Reshaping a minibinder for an exposed strand of pseudouridine synthase C

The surface this binder covers consists of an exposed beta strand, the loops at either end of it, and the end of a neighbouring helix. It belongs to ribosomal large subunit pseudouridine synthase C from unclassified Candidatus Peregrinibacteria. No experiment stands behind the structures or binding outcomes described here; all are predictions.

Target sequence: MKKPIKILYEDDYIIAADKPPRMASVPSEGIQLWSTFLGRVQKQYADKGITPYLLHRLDMQTSGVLLFGKKGENRKALEDIFRDARTEKIYTALLRGVPRGDTLKFRLSARHGDERIYAETKFDLLKTFKIHRGICALVACRILTGRKHQIRQHFAGIGCPVVMDSQYGDERFNRDFRLTYRLGRQFLHAGTIKFFHPFLQKEIKIESPLAIDLKITLKRLGQYIPR

Starting minibinder, 92 residues: NGTFPFVQTLDADGKKYKLKQSVKVDLKKDTATFSARSGKDKIKSKKPVKLDKTIEFEMDVDYKGNGVAEVTGKLNGQTVTKKDVKLEEAKD

The binder's fifth strand pairs with the target strand through backbone hydrogen bonds, while its first strand lies against the target's Phe106, Leu108 and helix. Each variant is made from the parent sequence, meaning the best design so far, and compared with it.

The first variant changes phenylalanine 6 to glutamate, and here the mutation lowers predicted binding. In the parent, this first-strand ring rests against the target's Phe106 and Leu108; with glutamate, the binder cannot be placed reliably. A charge is probably costly on so nonpolar a patch. Phe6 stays.

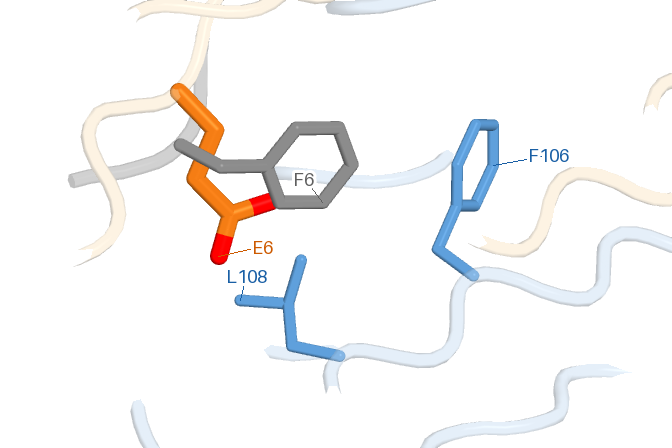
Phenylalanine 6 to glutamate, with the old side chain in gray, the new one in orange, and target residues Phe106 and Leu108 in blue. These views use one predicted model apiece and draw its polar contacts as dashes; only those that persist from model to model count as bonds in the text.

Aspartate 62 to asparagine, computed against the parent sequence, is flat for binding. This fifth-strand aspartate leans on the target's Arg111, whereas asparagine only grazes it. The negative charge seems to contribute little, and the parent is retained.

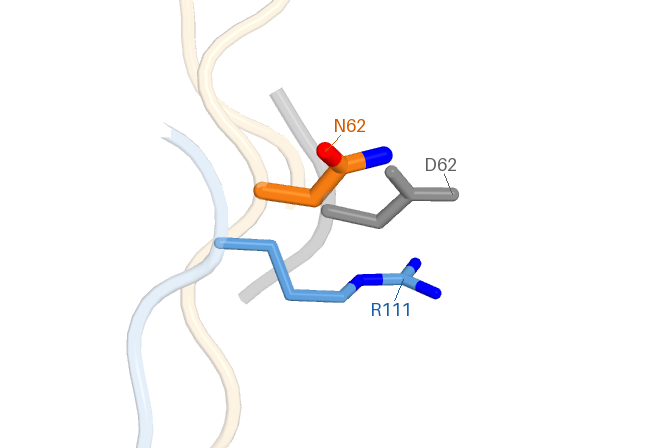
Aspartate 62 to asparagine, beside target Arg111.

In this model, leucine 27 to glutamine appears to leave the binder better at binding the target. Leucine, in a binder loop, touches the target's Gly159. Glutamine instead lies against target Ile158 and hydrogen bonds to its backbone, while binder Met59 gains contact with target Phe106. A polar side chain may suit the end of a helix, where backbone groups are exposed. Gln27 is carried forward.

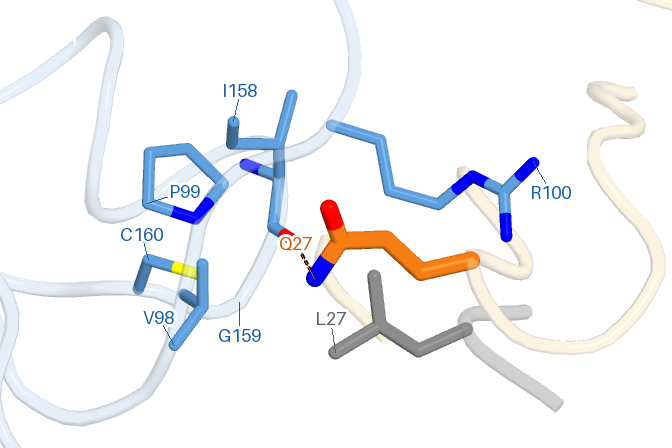
Leucine 27 to glutamine, among target Val98 to Arg100 and Ile158 to Cys160.

Grafting valine 61 to alanine onto the parent sequence improves its predicted grip. Both residues make the fifth strand's backbone hydrogen bonds to target Ser109 and Arg111, but alanine gives up valine's contact with target Ala110. The contacts do not explain the gain, though a smaller side chain may let the strands settle together more easily. Ala61 joins the parent.

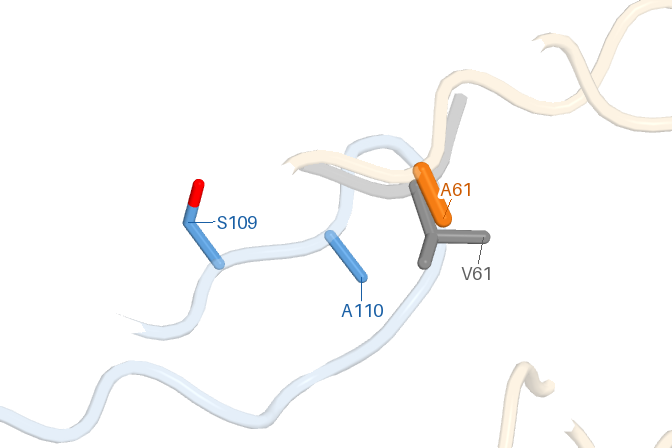
Valine 61 to alanine, beside target Ser109 and Ala110.

With tyrosine 63 to asparagine, the binder is predicted to grip the target far worse. Tyrosine, toward the end of the fifth strand, rests on target His112, while asparagine finds no lasting partner. Binder Phe4 also loses target Gly157 and Ile158, although binder Val23 gains target Phe106. The large ring plausibly anchors this end of the interface, and it stays.

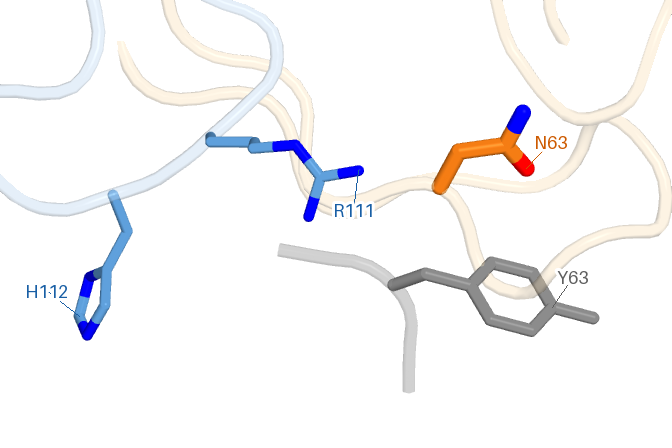
Tyrosine 63 to asparagine, beside target Arg111 and His112.

In the next variant, glycine 2 to isoleucine sharply lowers predicted binding. This first-strand glycine skims the target from Ala156 to Gly159, and with isoleucine no dependable bound arrangement emerges. There may be no room for a branched side chain, or the backbone may need glycine's flexibility. The mutation is dropped.

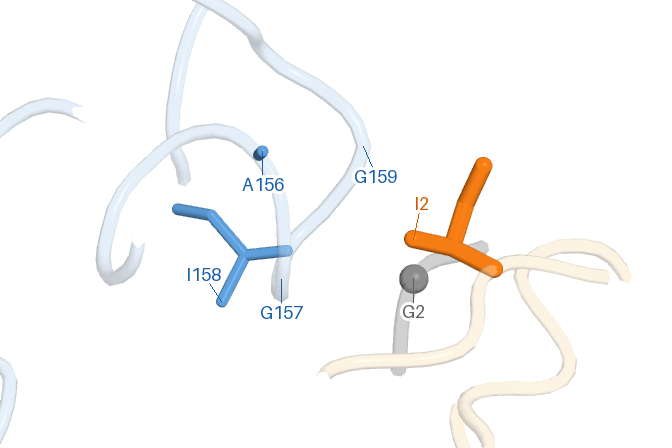
Glycine 2 to isoleucine, near target Ala156, Gly157, Ile158 and Gly159.

Asparagine 1 to histidine, phenylalanine 4 to threonine and phenylalanine 6 to isoleucine are computed together, and the outcome is strongly negative for binding. The binder shifts on the target. His1 loses asparagine's faint contact with target Ile158 and Gly159. Where Phe4 meets target His154, Gly157 and Ile158, Thr4 meets target Tyr168, and Ile6 keeps target Phe106 while adding Gln153 and Gly157.

Binder Thr3 and Gln27 also lose their hydrogen bonds to the helix, Gln27 turning to the backbone of target Val98, and binder Val25 leaves target Ile158. Removing both rings probably unseats the first strand, but no single mutation can be blamed. None is kept.

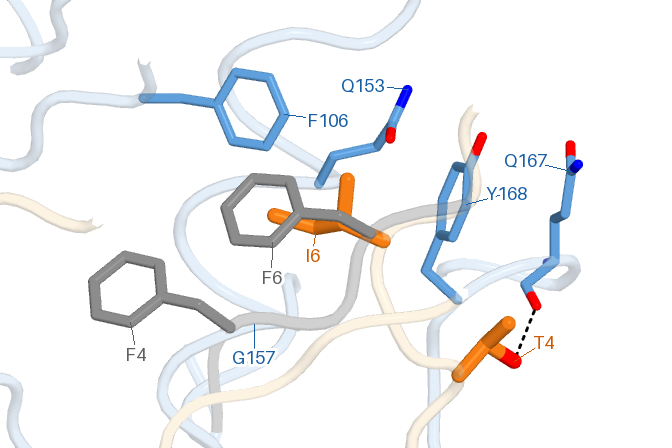
Phenylalanine 4 to threonine and phenylalanine 6 to isoleucine, with the old binder laid onto the new pose, near target Phe106, Gln153, Gly157, Gln167 and Tyr168.

As modelled, phenylalanine 57 to asparagine leaves the binder much worse at binding. This fifth-strand position keeps its backbone hydrogen bonds to target Lys105 and Arg107 and still touches target Phe106. However, binder Thr3 loses its hydrogen bond to target Gly157, and target Ile158 trades binder Phe4 for Ile55. A small polar amide is probably a poor cover for Phe106. Phe57 remains.

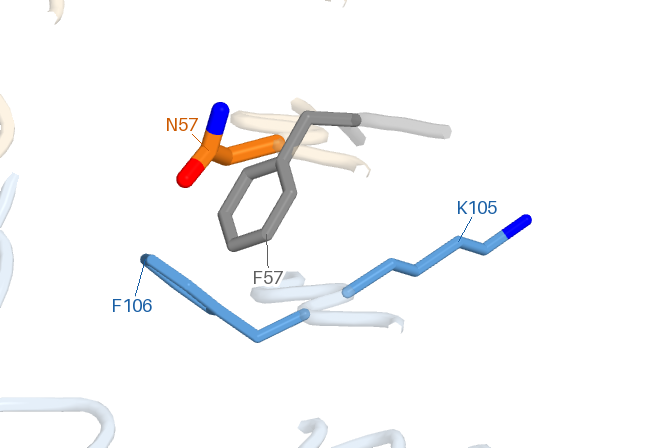
Phenylalanine 57 to asparagine, beside target Lys105 and Phe106.

Grafting glutamine 8 to leucine, glutamine 21 to isoleucine and aspartate 30 to lysine onto the parent leaves its predicted grip essentially unchanged. In the first strand, Leu8 gives up a hydrogen bond to the backbone of target Ser109 but touches target Leu108, Ser109, Glu115 and Ile117. In the second, Ile21 meets Leu108 more fully than glutamine does. In the third, Lys30 replaces a salt bridge to target Arg100 with a pairing of like charges.

Among other adjustments, binder Thr9 gains a hydrogen bond to target Glu115, and binder Glu56 moves its salt bridge from target Arg107 to Lys105. Gains and losses may cancel, and the parent stands.

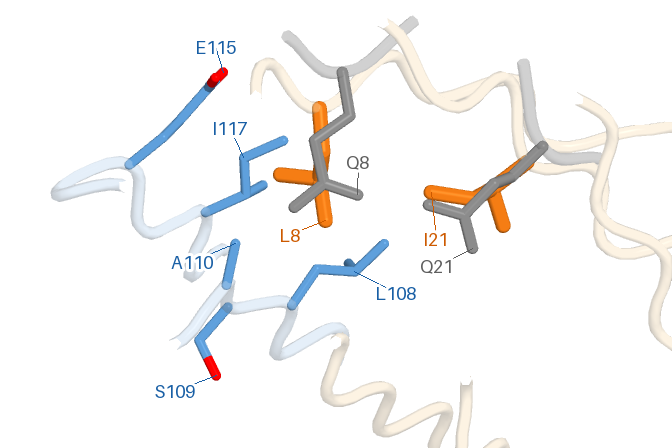
Glutamine 8 to leucine and glutamine 21 to isoleucine, near target Leu108, Ser109, Ala110, Glu115 and Ile117.

With aspartate 30 to tryptophan, the binder is expected to grip the target better. The salt bridge to target Arg100 disappears, but tryptophan lies against that arginine and reaches target Ile158, and the backbone of binder Gln27 gains a hydrogen bond to Arg100. A broad aromatic face suits arginine and may be worth more than an exposed charge pair. Trp30 is carried forward.

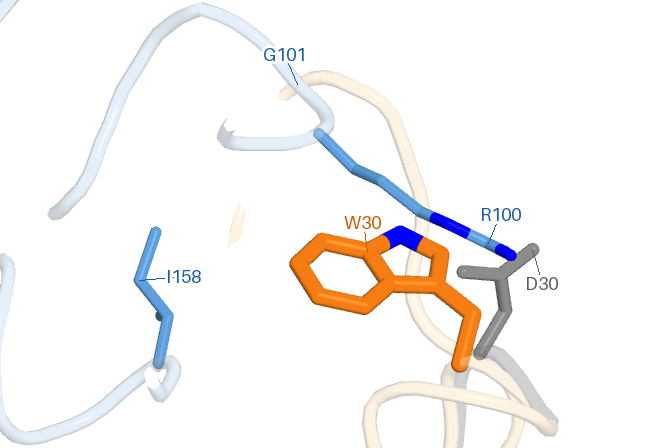
Aspartate 30 to tryptophan, near target Arg100, Gly101 and Ile158.

Aspartate 62 to glutamate keeps predicted binding steady. The longer side chain still touches target Arg111 and adds a salt bridge to it. As with asparagine, charge pairing seems to matter little here, perhaps because water competes for both partners. Asp62 stays.

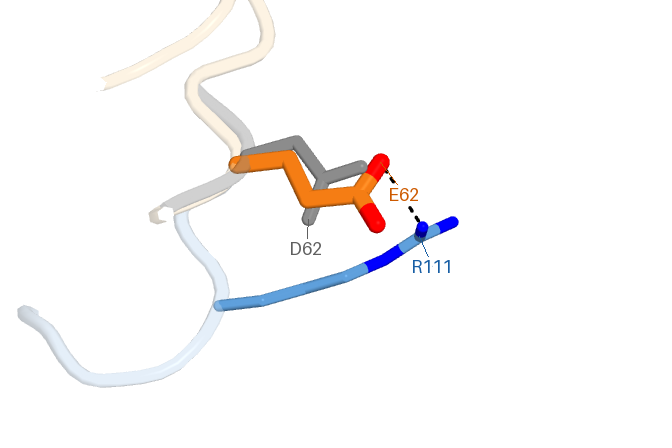
Aspartate 62 to glutamate, beside target Arg111.

Glutamate 58 to phenylalanine, computed against the parent, is negative for binding. This fifth-strand position keeps contact with target Arg107 but loses its salt bridge. Binder Trp30 also leaves target Ile158, while binder Lys53 gains contact with target Asp102. This arginine appears to prefer an acidic neighbour to an aromatic one, and Glu58 is retained.

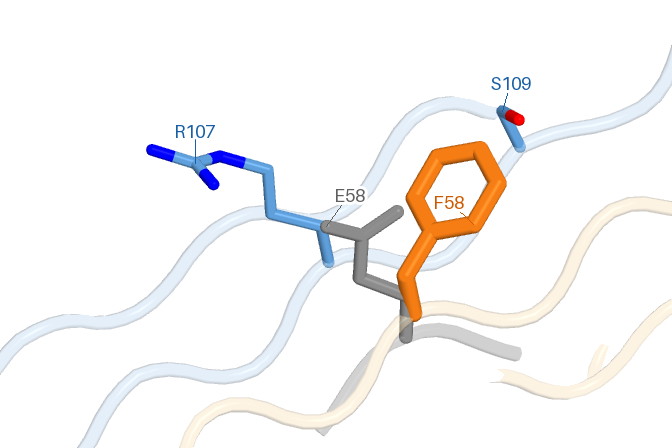
Glutamate 58 to phenylalanine, beside target Arg107 and Ser109.

In this model, phenylalanine 57 to methionine appears to leave the binder no better or worse. Methionine preserves the backbone bonds to target Lys105 and Arg107 and the contact with Phe106, and binder Leu10 picks up target Ala110. Set beside asparagine, this suggests that the position needs nonpolar bulk, with or without a ring. The parent keeps Phe57.

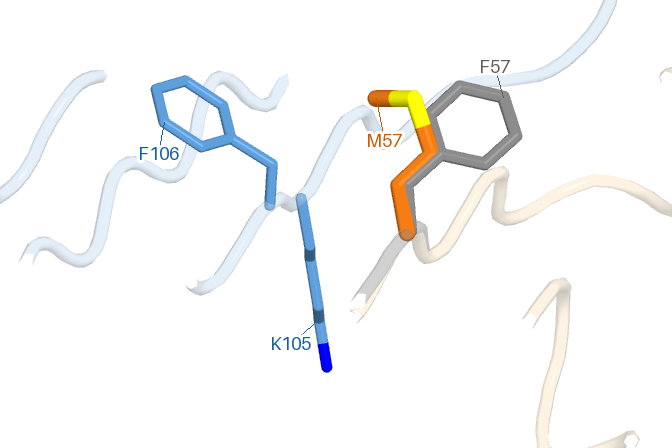
Phenylalanine 57 to methionine, beside target Lys105 and Phe106.

Grafting glutamine 27 to aspartate onto the parent leaves its modelled grip about the same. The backbone hydrogen bond to target Arg100 survives, but both the hydrogen bond and the contact with target Ile158 go. Glutamine's advantage over leucine may therefore owe more to polarity than to that particular bond. Gln27 remains.

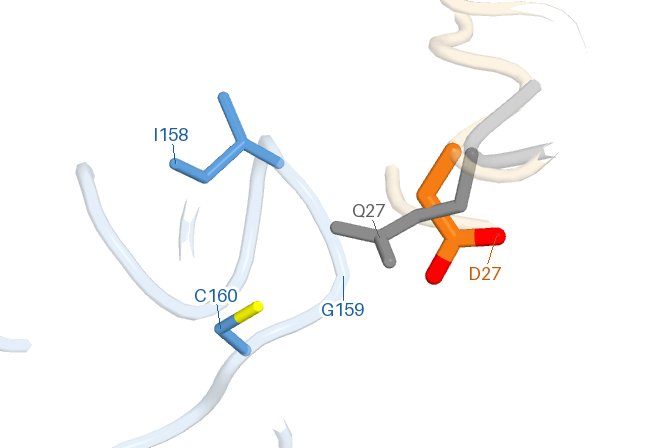
Glutamine 27 to aspartate, near target Ile158, Gly159 and Cys160.

With valine 49 to alanine, aspartate 52 to glutamine and glycine 73 to serine, the binder is predicted to grip the target better. Loop position 49 and sixth-strand position 73 have no persistent target contact before or after, and loop position 52 only brushes target Gly101 in either form. Binder Gln27 and Trp30 no longer rest on target Ile158. These contacts do not explain the gain, nor can any one mutation take the credit. All three are kept.

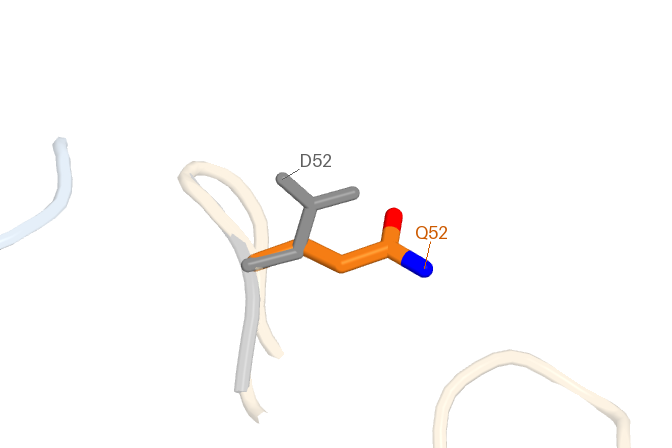
Aspartate 52 to glutamine, with no target residue near enough to be drawn.

The best design overall thus carries Gln27, Trp30, Ala49, Gln52, Ala61 and Ser73. It is predicted to bind far better than the start, and its interface is modelled with confidence.

Final sequence: NGTFPFVQTLDADGKKYKLKQSVKVDQKKWTATFSARSGKDKIKSKKPAKLQKTIEFEMDADYKGNGVAEVTSKLNGQTVTKKDVKLEEAKD

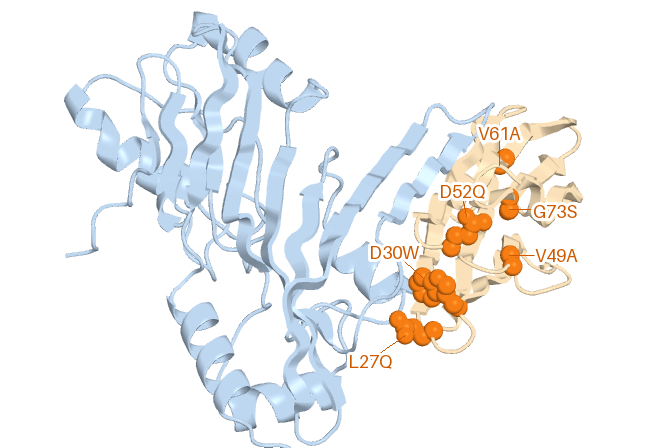
The whole final complex, with the target in pale blue, the binder in pale orange, and side chains that differ from the start as orange spheres.

The predictions favor a binder whose residues 53 to 61 pair backbone to backbone with target Asp102 to Arg111, and whose large nonpolar side chains cover target Phe106, Leu108 and the adjoining helix. Binder Phe4, Phe6 and Met59 supply that cover, along with phenylalanine or methionine at 57. At one end they favor a small alanine at 61 and tyrosine at 63 against target His112; at the other, a polar residue at 27 and tryptophan at 30 against target Arg100. Glutamate is preferred at 58, beside target Arg107, whereas 62 accepts aspartate, asparagine or glutamate. They argue against bulk at Gly2, charged or small polar groups over the nonpolar patch, and trading away the ring at 63.